Biochemist: The target is a DUF6950 domain-containing protein from Enterobacteriaceae, and the chain shown may be only one domain of it.
Target sequence: MFKKQAQLTDYINSLIGKPLQYGIVDCNIATLKVVDILFDTDYHDKIFQKYTDAKSGYALAKKEIGYTNAVDFLKKYYQETDIPSDGGLTIKKIKAGRLNEYHIGIVYSGFVLALKDGVFQMVPLFDTEYDLLLGVK
Starting binder, a 91-residue minibinder: MRRRKRRRGLVLLYYYLKQDSKIRRKIRELAKEELSPEEKKKKLKEILREALKVIEEFHPKEAKEYAKEFKEALSDPEMIAQFARALGIRI

Folding the sequences together gives this model.
Amino acid sequence: MFKKQAQLTDYINSLIGKPLQYGIVDCNIATLKVVDILFDTDYHDKIFQKYTDAKSGYALAKKEIGYTNAVDFLKKYYQETDIPSDGGLTIKKIKAGRLNEYHIGIVYSGFVLALKDGVFQMVPLFDTEYDLLLGVK
Amino acid sequence: MRRRKRRRGLVLLYYYLKQDSKIRRKIRELAKEELSPEEKKKKLKEILREALKVIEEFHPKEAKEYAKEFKEALSDPEMIAQFARALGIRI
Repeated sequence: MFKKQAQLTDYINSLIGKPLQYGIVDCNIATLKVVDILFDTDYHDKIFQKYTDAKSGYALAKKEIGYTNAVDFLKKYYQETDIPSDGGLTIKKIKAGRLNEYHIGIVYSGFVLALKDGVFQMVPLFDTEYDLLLGVK
Repeated sequence: MRRRKRRRGLVLLYYYLKQDSKIRRKIRELAKEELSPEEKKKKLKEILREALKVIEEFHPKEAKEYAKEFKEALSDPEMIAQFARALGIRI
């Protein structure tokens, strides 16, 4: 839909060049906002500006929206795919730990918006490393 | 999370579907047409072939490397349907 595409574009543009700021501009906030735009949910506001570090953010997301494993949560809305789509997601597992740590990028127009060197940047998807690609069902 | 073999050819194909102005225009027009799912898939398949010609012209090494991947995608109706969904074409 044109309206959702415009909202997605505007949001992605607003993040380019922004430094990481937990609870305001971070991978989870951004991912949840994209989910809200595409699927008409309200997850973003349940945690936005309510935490200031990764640990408390994880705990809050678990409590408020049932976010216990990012991939399991996102598969409610997305599917594994080989074909990218705007608003799709790249997932890269960062560490083999008890907490499922994932580096999440947002696919848009052949690029990925991802945190790189502490700043959200657009990088070509073709040049992006990931373990899993998620697309809209 | 299972490790999957990446389909890099499909990523490159997606890039040209989003970035080539003539191909983008054809996709937008196809999305507006009141056609059967079968006819939309047929037209999308031709648009994908146009994108492959662009890849062959500008990325001949990659075109050769991913040739099997492209052939499989174009011959699989489910893959064509997945491209339609990714591009916002209702089928």
Everything we discuss here, structures and binding effects alike, is a model's prediction; nothing has been measured in an assay. The first round makes two edits, methionine in place of Arg7 and phenylalanine in place of Tyr66. Does the pair sacrifice binding strength?

Structural biologist: Yes, some strength is predicted to be lost, so the starting design remains the working design. Arg7, in the binder's N-terminal loop, forms a salt bridge with the target's Asp82. Met7 still lies against Asp82 but has no charge to offer it, which probably hurts. Phe66, on helix 4, keeps Tyr66's contact with the target's Phe126, and the binder's Gln82 gains a hydrogen bond to the target's Thr81. Because the edits came together, the loss can't be assigned to either one.

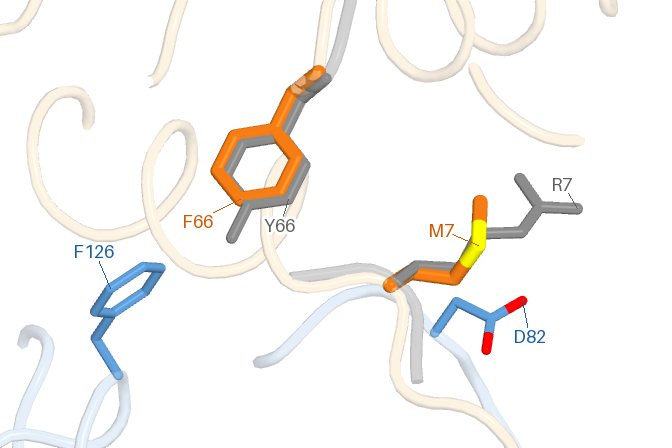
Close-up of methionine in place of Arg7 and phenylalanine in place of Tyr66, old side chains in gray and new ones in orange, with the target's Asp82 and Phe126 in blue. Each close-up shows one of several predicted models, with close polar atoms joined by dashes; some don't hold up in repeat predictions, and the text doesn't count them.

Biochemist: Next, lysine in place of Tyr14 along with asparagine in place of Gln82. True or false: this pair would cost the binder some of its binding to the target?

Structural biologist: True, and the predicted loss is large; the working design is unchanged. Tyr14 sits on helix 1 among the target's Pro84, Ser85, Val107 and Gly110, with hydrogen bonds to Asp86 and to the backbone of Ser109. Gln82, on helix 5, rests on the target's Ile83. The model can't place the variant with confidence, so there are no new contacts to compare. Lysine is a poor replacement for an aromatic ring in a partly nonpolar site, which may contribute, but the asparagine can't be ruled out.

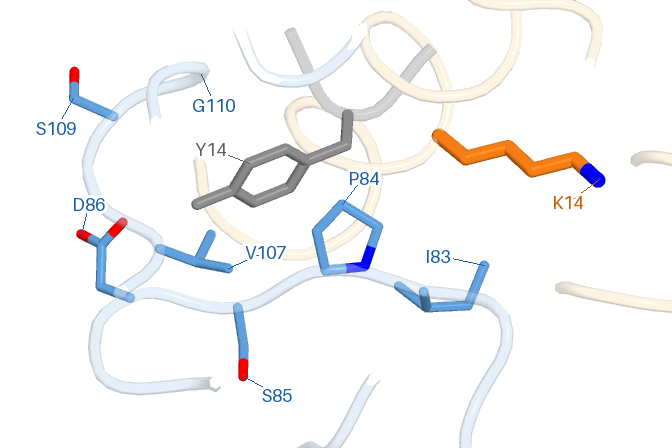
Close-up of lysine in place of Tyr14, with the target's Ile83, Pro84, Ser85, Asp86, Val107, Ser109 and Gly110.

Biochemist: Now methionine in place of Tyr14, with proline in place of Lys18. For binding to the target, is that variant an upgrade or a downgrade?

Structural biologist: A downgrade, and a big one by prediction, so we keep the working design. Again the model finds no placement it trusts. Lys18, one turn further along helix 1 from Tyr14, pairs with the target's Asp86 and lies against Ser109. Proline removes that charge and tends to disrupt a helix, so it is a plausible culprit. That leaves methionine at position 14 without a fair hearing.

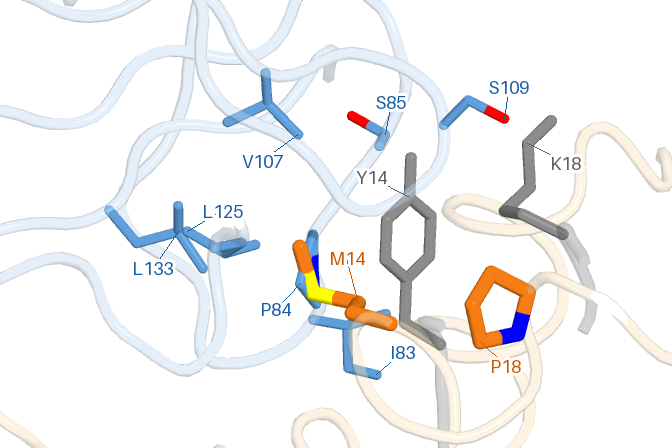
Close-up of methionine in place of Tyr14 and proline in place of Lys18, the variant laid onto the earlier design's pose, with the target's Pro84, Ser85, Val107 and Ser109 among the residues drawn.

Biochemist: Position 18 again, this time alone: arginine in place of Lys18. Should I prioritize it when choosing which binders to make?

Structural biologist: No, leave it low on the list; predicted binding falls, and Lys18 stays. The listed contacts don't say why. Arg18 keeps both the salt bridge with the target's Asp86 and the contact with Ser109. Arginine's larger head group may simply fit less comfortably there, but that is a guess.

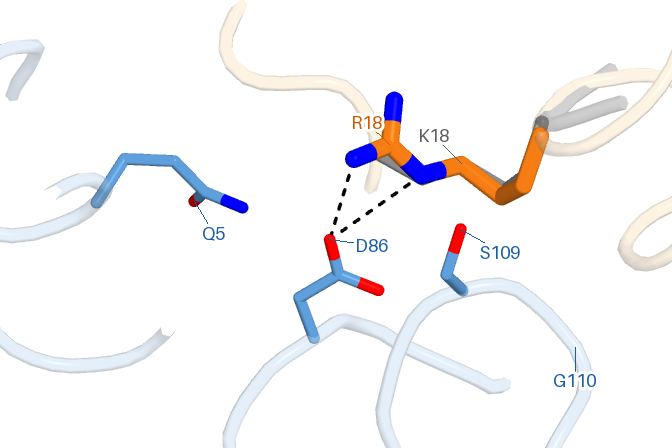
Close-up of arginine in place of Lys18, with the target's Asp86, Ser109 and Gly110 among the residues drawn.

Biochemist: Take glutamate in place of Tyr15. If that variant were built, would it beat the working design at binding the target?

Structural biologist: Probably not; it is predicted to fall far short, and the working design stands. Tyr15, on helix 1, covers the target's Gly110 and Phe111. Glu15 makes only light contact with Gly110 and Phe126. Nearby, the binder's Leu12 comes away from Phe126, while Tyr14 loses Val107 and its hydrogen bond to the backbone of Ser109. Leu10 does gain contact with the target's Ile83. The likely reason is that a charged side chain has replaced an aromatic one beside a nonpolar surface.

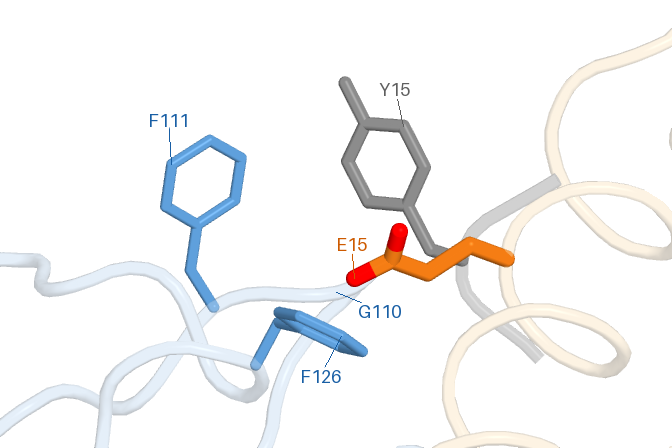
Close-up of glutamate in place of Tyr15, with the target's Gly110, Phe111 and Phe126.

Biochemist: At the very start of the chain, isoleucine in place of Met1. Does that sacrifice binding strength?

Structural biologist: No, strength is predicted to hold about level. With no gain to bank, the working design keeps Met1. That methionine reaches the target's Ile91, Lys93, Tyr102, Asp131 and Leu132. Ile1 touches fewer residues, keeping Tyr102 and Leu132 and adding Val71. Both side chains are nonpolar, which may be enough at this loop position.

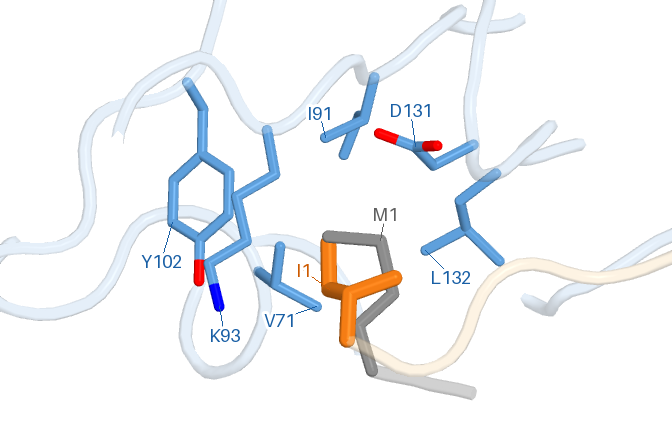
Close-up of isoleucine in place of Met1, with the target's Val71, Ile91, Lys93, Tyr102, Asp131 and Leu132.

Biochemist: Alanine in place of Arg6, then. True or false: it would cost the binder some of its binding to the target?

Structural biologist: True; the model expects weaker binding, and Arg6 is retained. Arg6, in the N-terminal loop, hydrogen-bonds to the backbone of the target's Thr128 and lies against Tyr130. Ala6 still touches Tyr130 but has no polar group with which to replace the hydrogen bond. The binder's Arg3 forms a new salt bridge with the target's Asp131, evidently not enough to compensate.

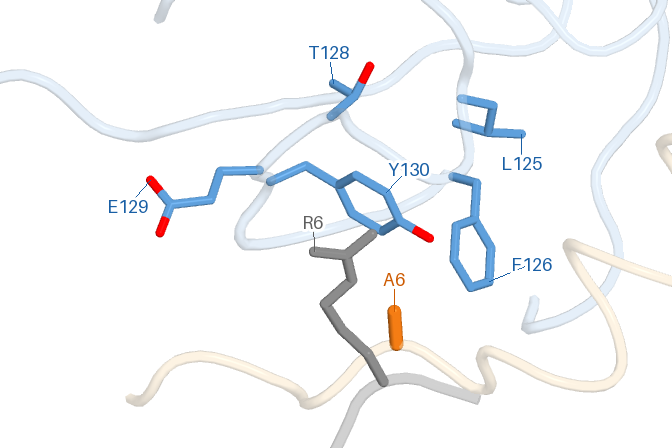
Close-up of alanine in place of Arg6, with the target's Leu125, Phe126, Thr128, Glu129 and Tyr130.

Biochemist: And glutamate in place of Arg6, in the same working design: upgrade or downgrade?

Structural biologist: A downgrade, by prediction, so Arg6 stays once more. Glu6 keeps the contact with the target's Tyr130 but, like alanine, loses the hydrogen bond to the backbone of Thr128. The binder's Arg8 takes up that bond and adds one to Tyr130, while Met1 loses Tyr102. Reversing the charge near the target's Glu129 and Asp131 probably doesn't help.

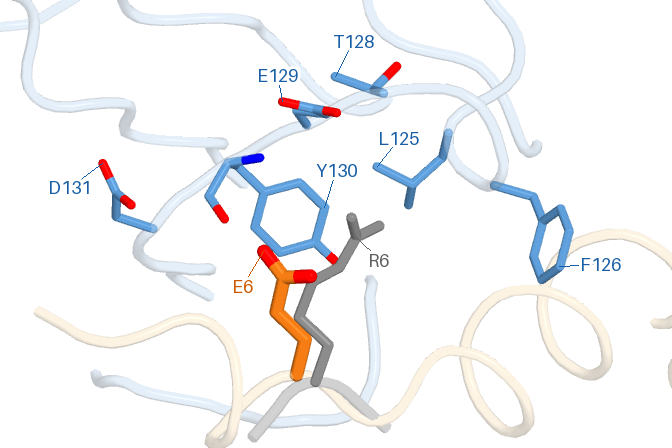
Close-up of glutamate in place of Arg6, with the target's Thr128, Glu129, Tyr130 and Asp131 among the residues drawn.

Biochemist: The next round pairs lysine in place of Glu62 with leucine in place of Met79. Should I prioritize that double variant?

Structural biologist: Yes; predicted binding improves, and both edits enter the working design. The edited residues hardly account for it. Position 62, on helix 4, has no steady contact with the target before or after, and Leu79, on helix 5, touches the target's Ile83 more lightly than Met79 did. The visible change is in the loop. Arg8 now hydrogen-bonds to the backbones of Leu125 and Thr128 and to Tyr130, though it no longer lies against Phe126, and Arg6 gives up its contacts with Thr128 and Tyr130. How the edits lead to that shift is unclear, and neither can be credited alone.

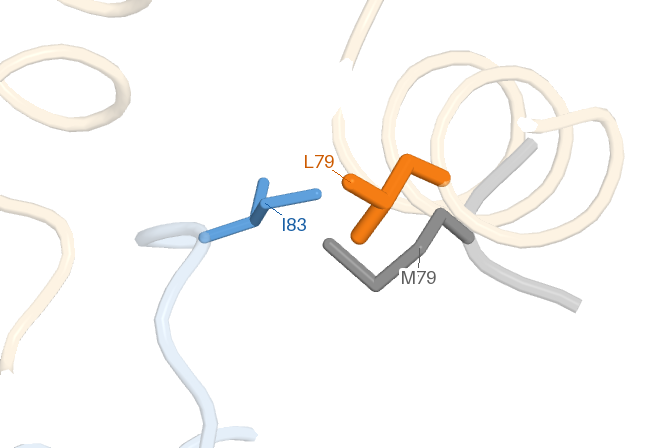
Close-up of leucine in place of Met79, with the target's Ile83.

Biochemist: From that new working design, alanine in place of Val11. Would it win if built?

Structural biologist: Probably not; a large drop is predicted, so Val11 remains. Val11, on helix 1, lies against the target's Pro84, Leu125 and Phe126. The smaller Ala11 keeps the last two and loses Pro84. Arg8 also loses its hydrogen bond to the backbone of Leu125, and the binder's His59 comes off Phe126. Tyr14 gains contact with Ser85 and hydrogen bonds to Asp86, yet the balance is still poor. Lost nonpolar bulk is the likely reason.

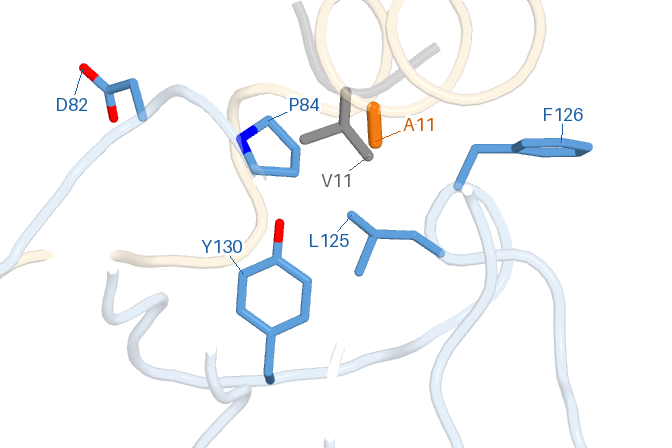
Close-up of alanine in place of Val11, with the target's Pro84, Leu125, Phe126 and Tyr130 among the residues drawn.

Biochemist: Two edits again: asparagine in place of Gln19 and phenylalanine in place of Leu79. Do they sacrifice binding strength?

Structural biologist: Yes, the model has the pair binding less well, and neither is adopted. Gln19, on helix 1, hydrogen-bonds to both the backbone and the side chain of the target's Ser109 and rests on Phe111. Asn19, which is shorter, keeps only the bond to the backbone. Phe79 touches the target's Ile83 as lightly as Leu79 did, and Arg8 loses its bond to Tyr130. The shorter side chain may explain part of the loss, but the two edits aren't separated.

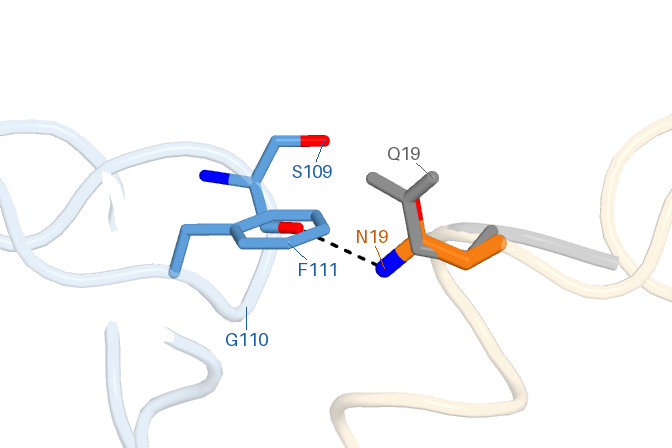
Close-up of asparagine in place of Gln19, with the target's Ser109, Gly110 and Phe111.

Biochemist: Tyrosine in place of Arg4, combined with threonine in place of Val11. True or false: that costs the binder some of its binding?

Structural biologist: True, with a large loss predicted; the working design carries on unchanged. Arg4, in the loop, had salt bridges with the target's Glu80 and Asp82. Tyr4 lies against Asp131 and Leu132 instead. Thr11 keeps Leu125 and Phe126 but, as alanine did, loses Pro84. Arg8 drops its bonds to the backbone of Leu125 and to Tyr130, while Tyr14 gains one to Asp86. Lost charge pairing and a more polar position 11 could both contribute, in proportions we can't tell.

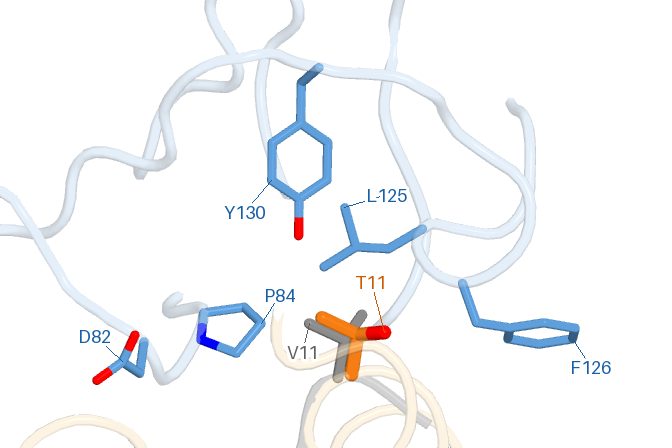
Close-up of threonine in place of Val11, with the target's Asp82, Pro84, Leu125, Phe126 and Tyr130.

Biochemist: Back to position 14, with isoleucine in place of Tyr14 as the only edit. Upgrade or downgrade?

Structural biologist: An upgrade, by prediction, and Ile14 joins the working design. In the design it replaces, Tyr14 touched only the target's Pro84 and Gly110. Ile14 gives up Gly110 and lies against Ile83 and Pro84, while the binder's Tyr15 adds contact with Pro124. A compact nonpolar side chain probably suits that nonpolar pair. This fits the poor showing of lysine here, though that came with a second edit.

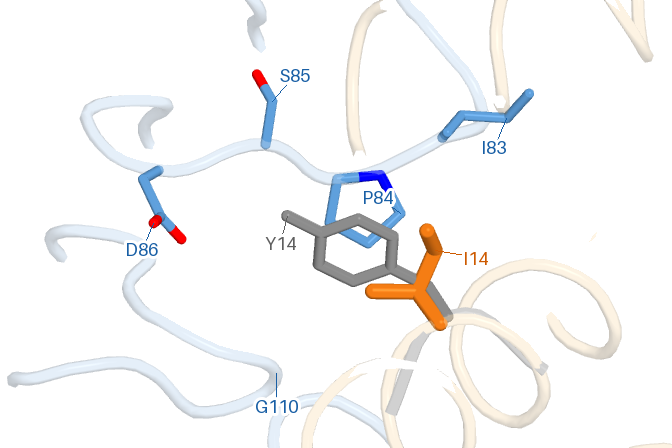
Close-up of isoleucine in place of Tyr14, with the target's Ile83, Pro84, Ser85, Asp86 and Gly110.

Biochemist: With Ile14 in place, try leucine in place of Lys18. Should I prioritize it?

Structural biologist: No; predicted binding declines, so Lys18 stays. Leu18 still lies against the target's Ser109 but can't form the salt bridge with Asp86. Losing that charge pairing is the likely reason.

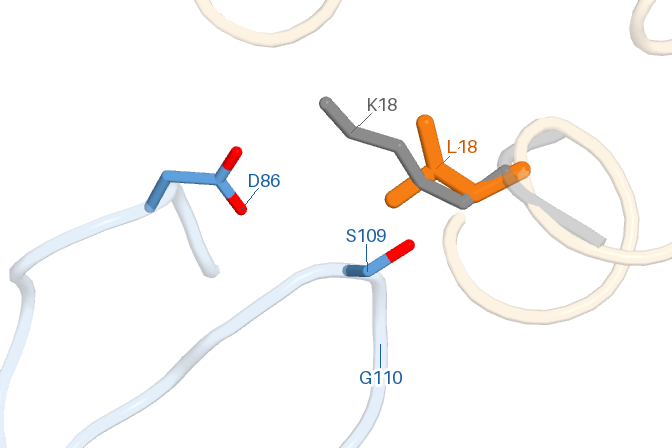
Close-up of leucine in place of Lys18, with the target's Asp86, Ser109 and Gly110.

Biochemist: Leucine in place of Gln19, together with tyrosine in place of Ala86. Would that variant beat the working design?

Structural biologist: Most likely not; it is predicted to do much worse, and both original residues stay. The model has no trustworthy placement for it. Gln19 would lose its hydrogen bonds to Ser109, since leucine can't make them. Ala86, on helix 5, only grazes the target's Ile83, Pro84 and Ser85, and a bulky tyrosine may crowd that spot. Either edit could be at fault.

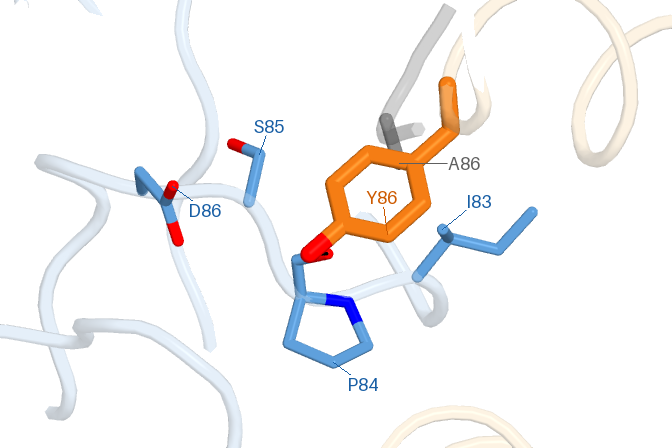
Close-up of tyrosine in place of Ala86, with the target's Ile83, Pro84, Ser85 and Asp86.

Biochemist: Alanine in place of Val11 returns, now with Ile14 present and with asparagine in place of Gln19. Is strength sacrificed?

Structural biologist: Yes, heavily, according to the model; the working design holds. Ala11 loses the target's Pro84 again, and Asn19 again keeps only the hydrogen bond to the backbone of Ser109. Arg8 loses all its bonds to Leu125, Thr128 and Tyr130, gaining a salt bridge with Glu129. The alanine alone was also predicted to be costly in the earlier background, so it probably matters here, but asparagine's share is unknown.

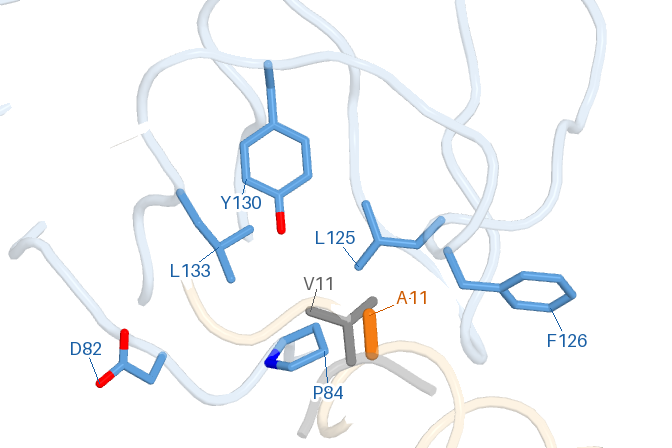
Close-up of alanine in place of Val11, with the target's Pro84, Leu125, Phe126 and Tyr130 among the residues drawn.

Biochemist: Tryptophan in place of Phe83, on helix 5. True or false: it would cost the binder some of its binding?

Structural biologist: True, and by a wide margin in the prediction, so Phe83 is kept. Phe83 lies against the target's Ile83. With Trp83 the model loses confidence in the whole placement, leaving no contacts to compare. Both side chains are aromatic, so size is the likelier problem.

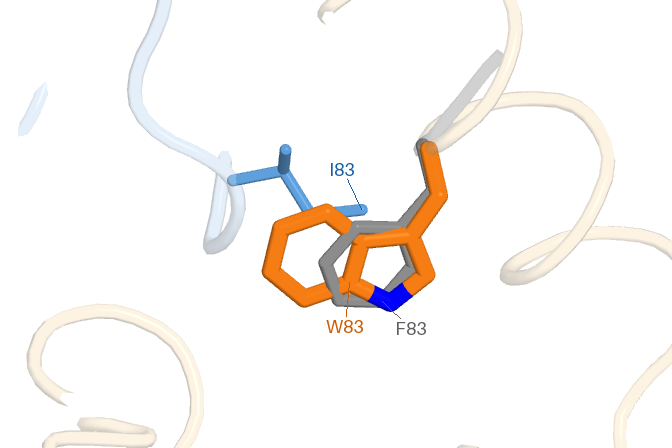
Close-up of tryptophan in place of Phe83, with the target's Ile83.

Biochemist: So which design comes out on top?

Structural biologist: The working design as it now stands, with Ile14, Lys62 and Leu79. It is predicted to bind far better than the starting design, and the model is confident in its interface.
Best design: MRRRKRRRGLVLLIYYLKQDSKIRRKIRELAKEELSPEEKKKKLKEILREALKVIEEFHPKKAKEYAKEFKEALSDPELIAQFARALGIRI

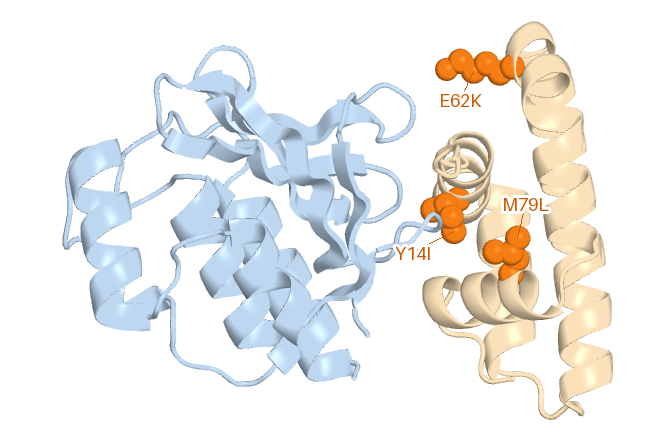
The whole final complex, target in pale blue and binder in pale orange, with the side chains that differ from the start shown as orange spheres.

Biochemist: What does this target want from a binder, then?

Structural biologist: The predictions favor a nonpolar face on helix 1 with polar groups around it. Position 11 wants valine's bulk against the target's Pro84, Leu125 and Phe126; alanine alone does much worse. Position 14 favors isoleucine against Ile83 and Pro84. Position 15 wants an aromatic side chain near Gly110, Phe111, Pro124 and Phe126, and should not be made acidic.

Around that face, position 18 favors lysine facing Asp86, over both arginine and leucine. Gln19 looks worth keeping for Ser109, though its replacements were only tried alongside other edits. In the loop, Arg8 hydrogen-bonds to the stretch from Leu125 to Tyr130 in the best design, but it was never edited itself. Arg6 beat alanine and glutamate in the starting background, and Arg7 pairs with Asp82, though its one replacement came with another edit. Position 1 tolerates either methionine or isoleucine.

On helix 5, keep Phe83 against the target's Ile83 and avoid tryptophan there. A small residue at position 86 seems prudent, with less certainty. Lys62 and Leu79 are favored as a pair, for reasons the contacts don't show.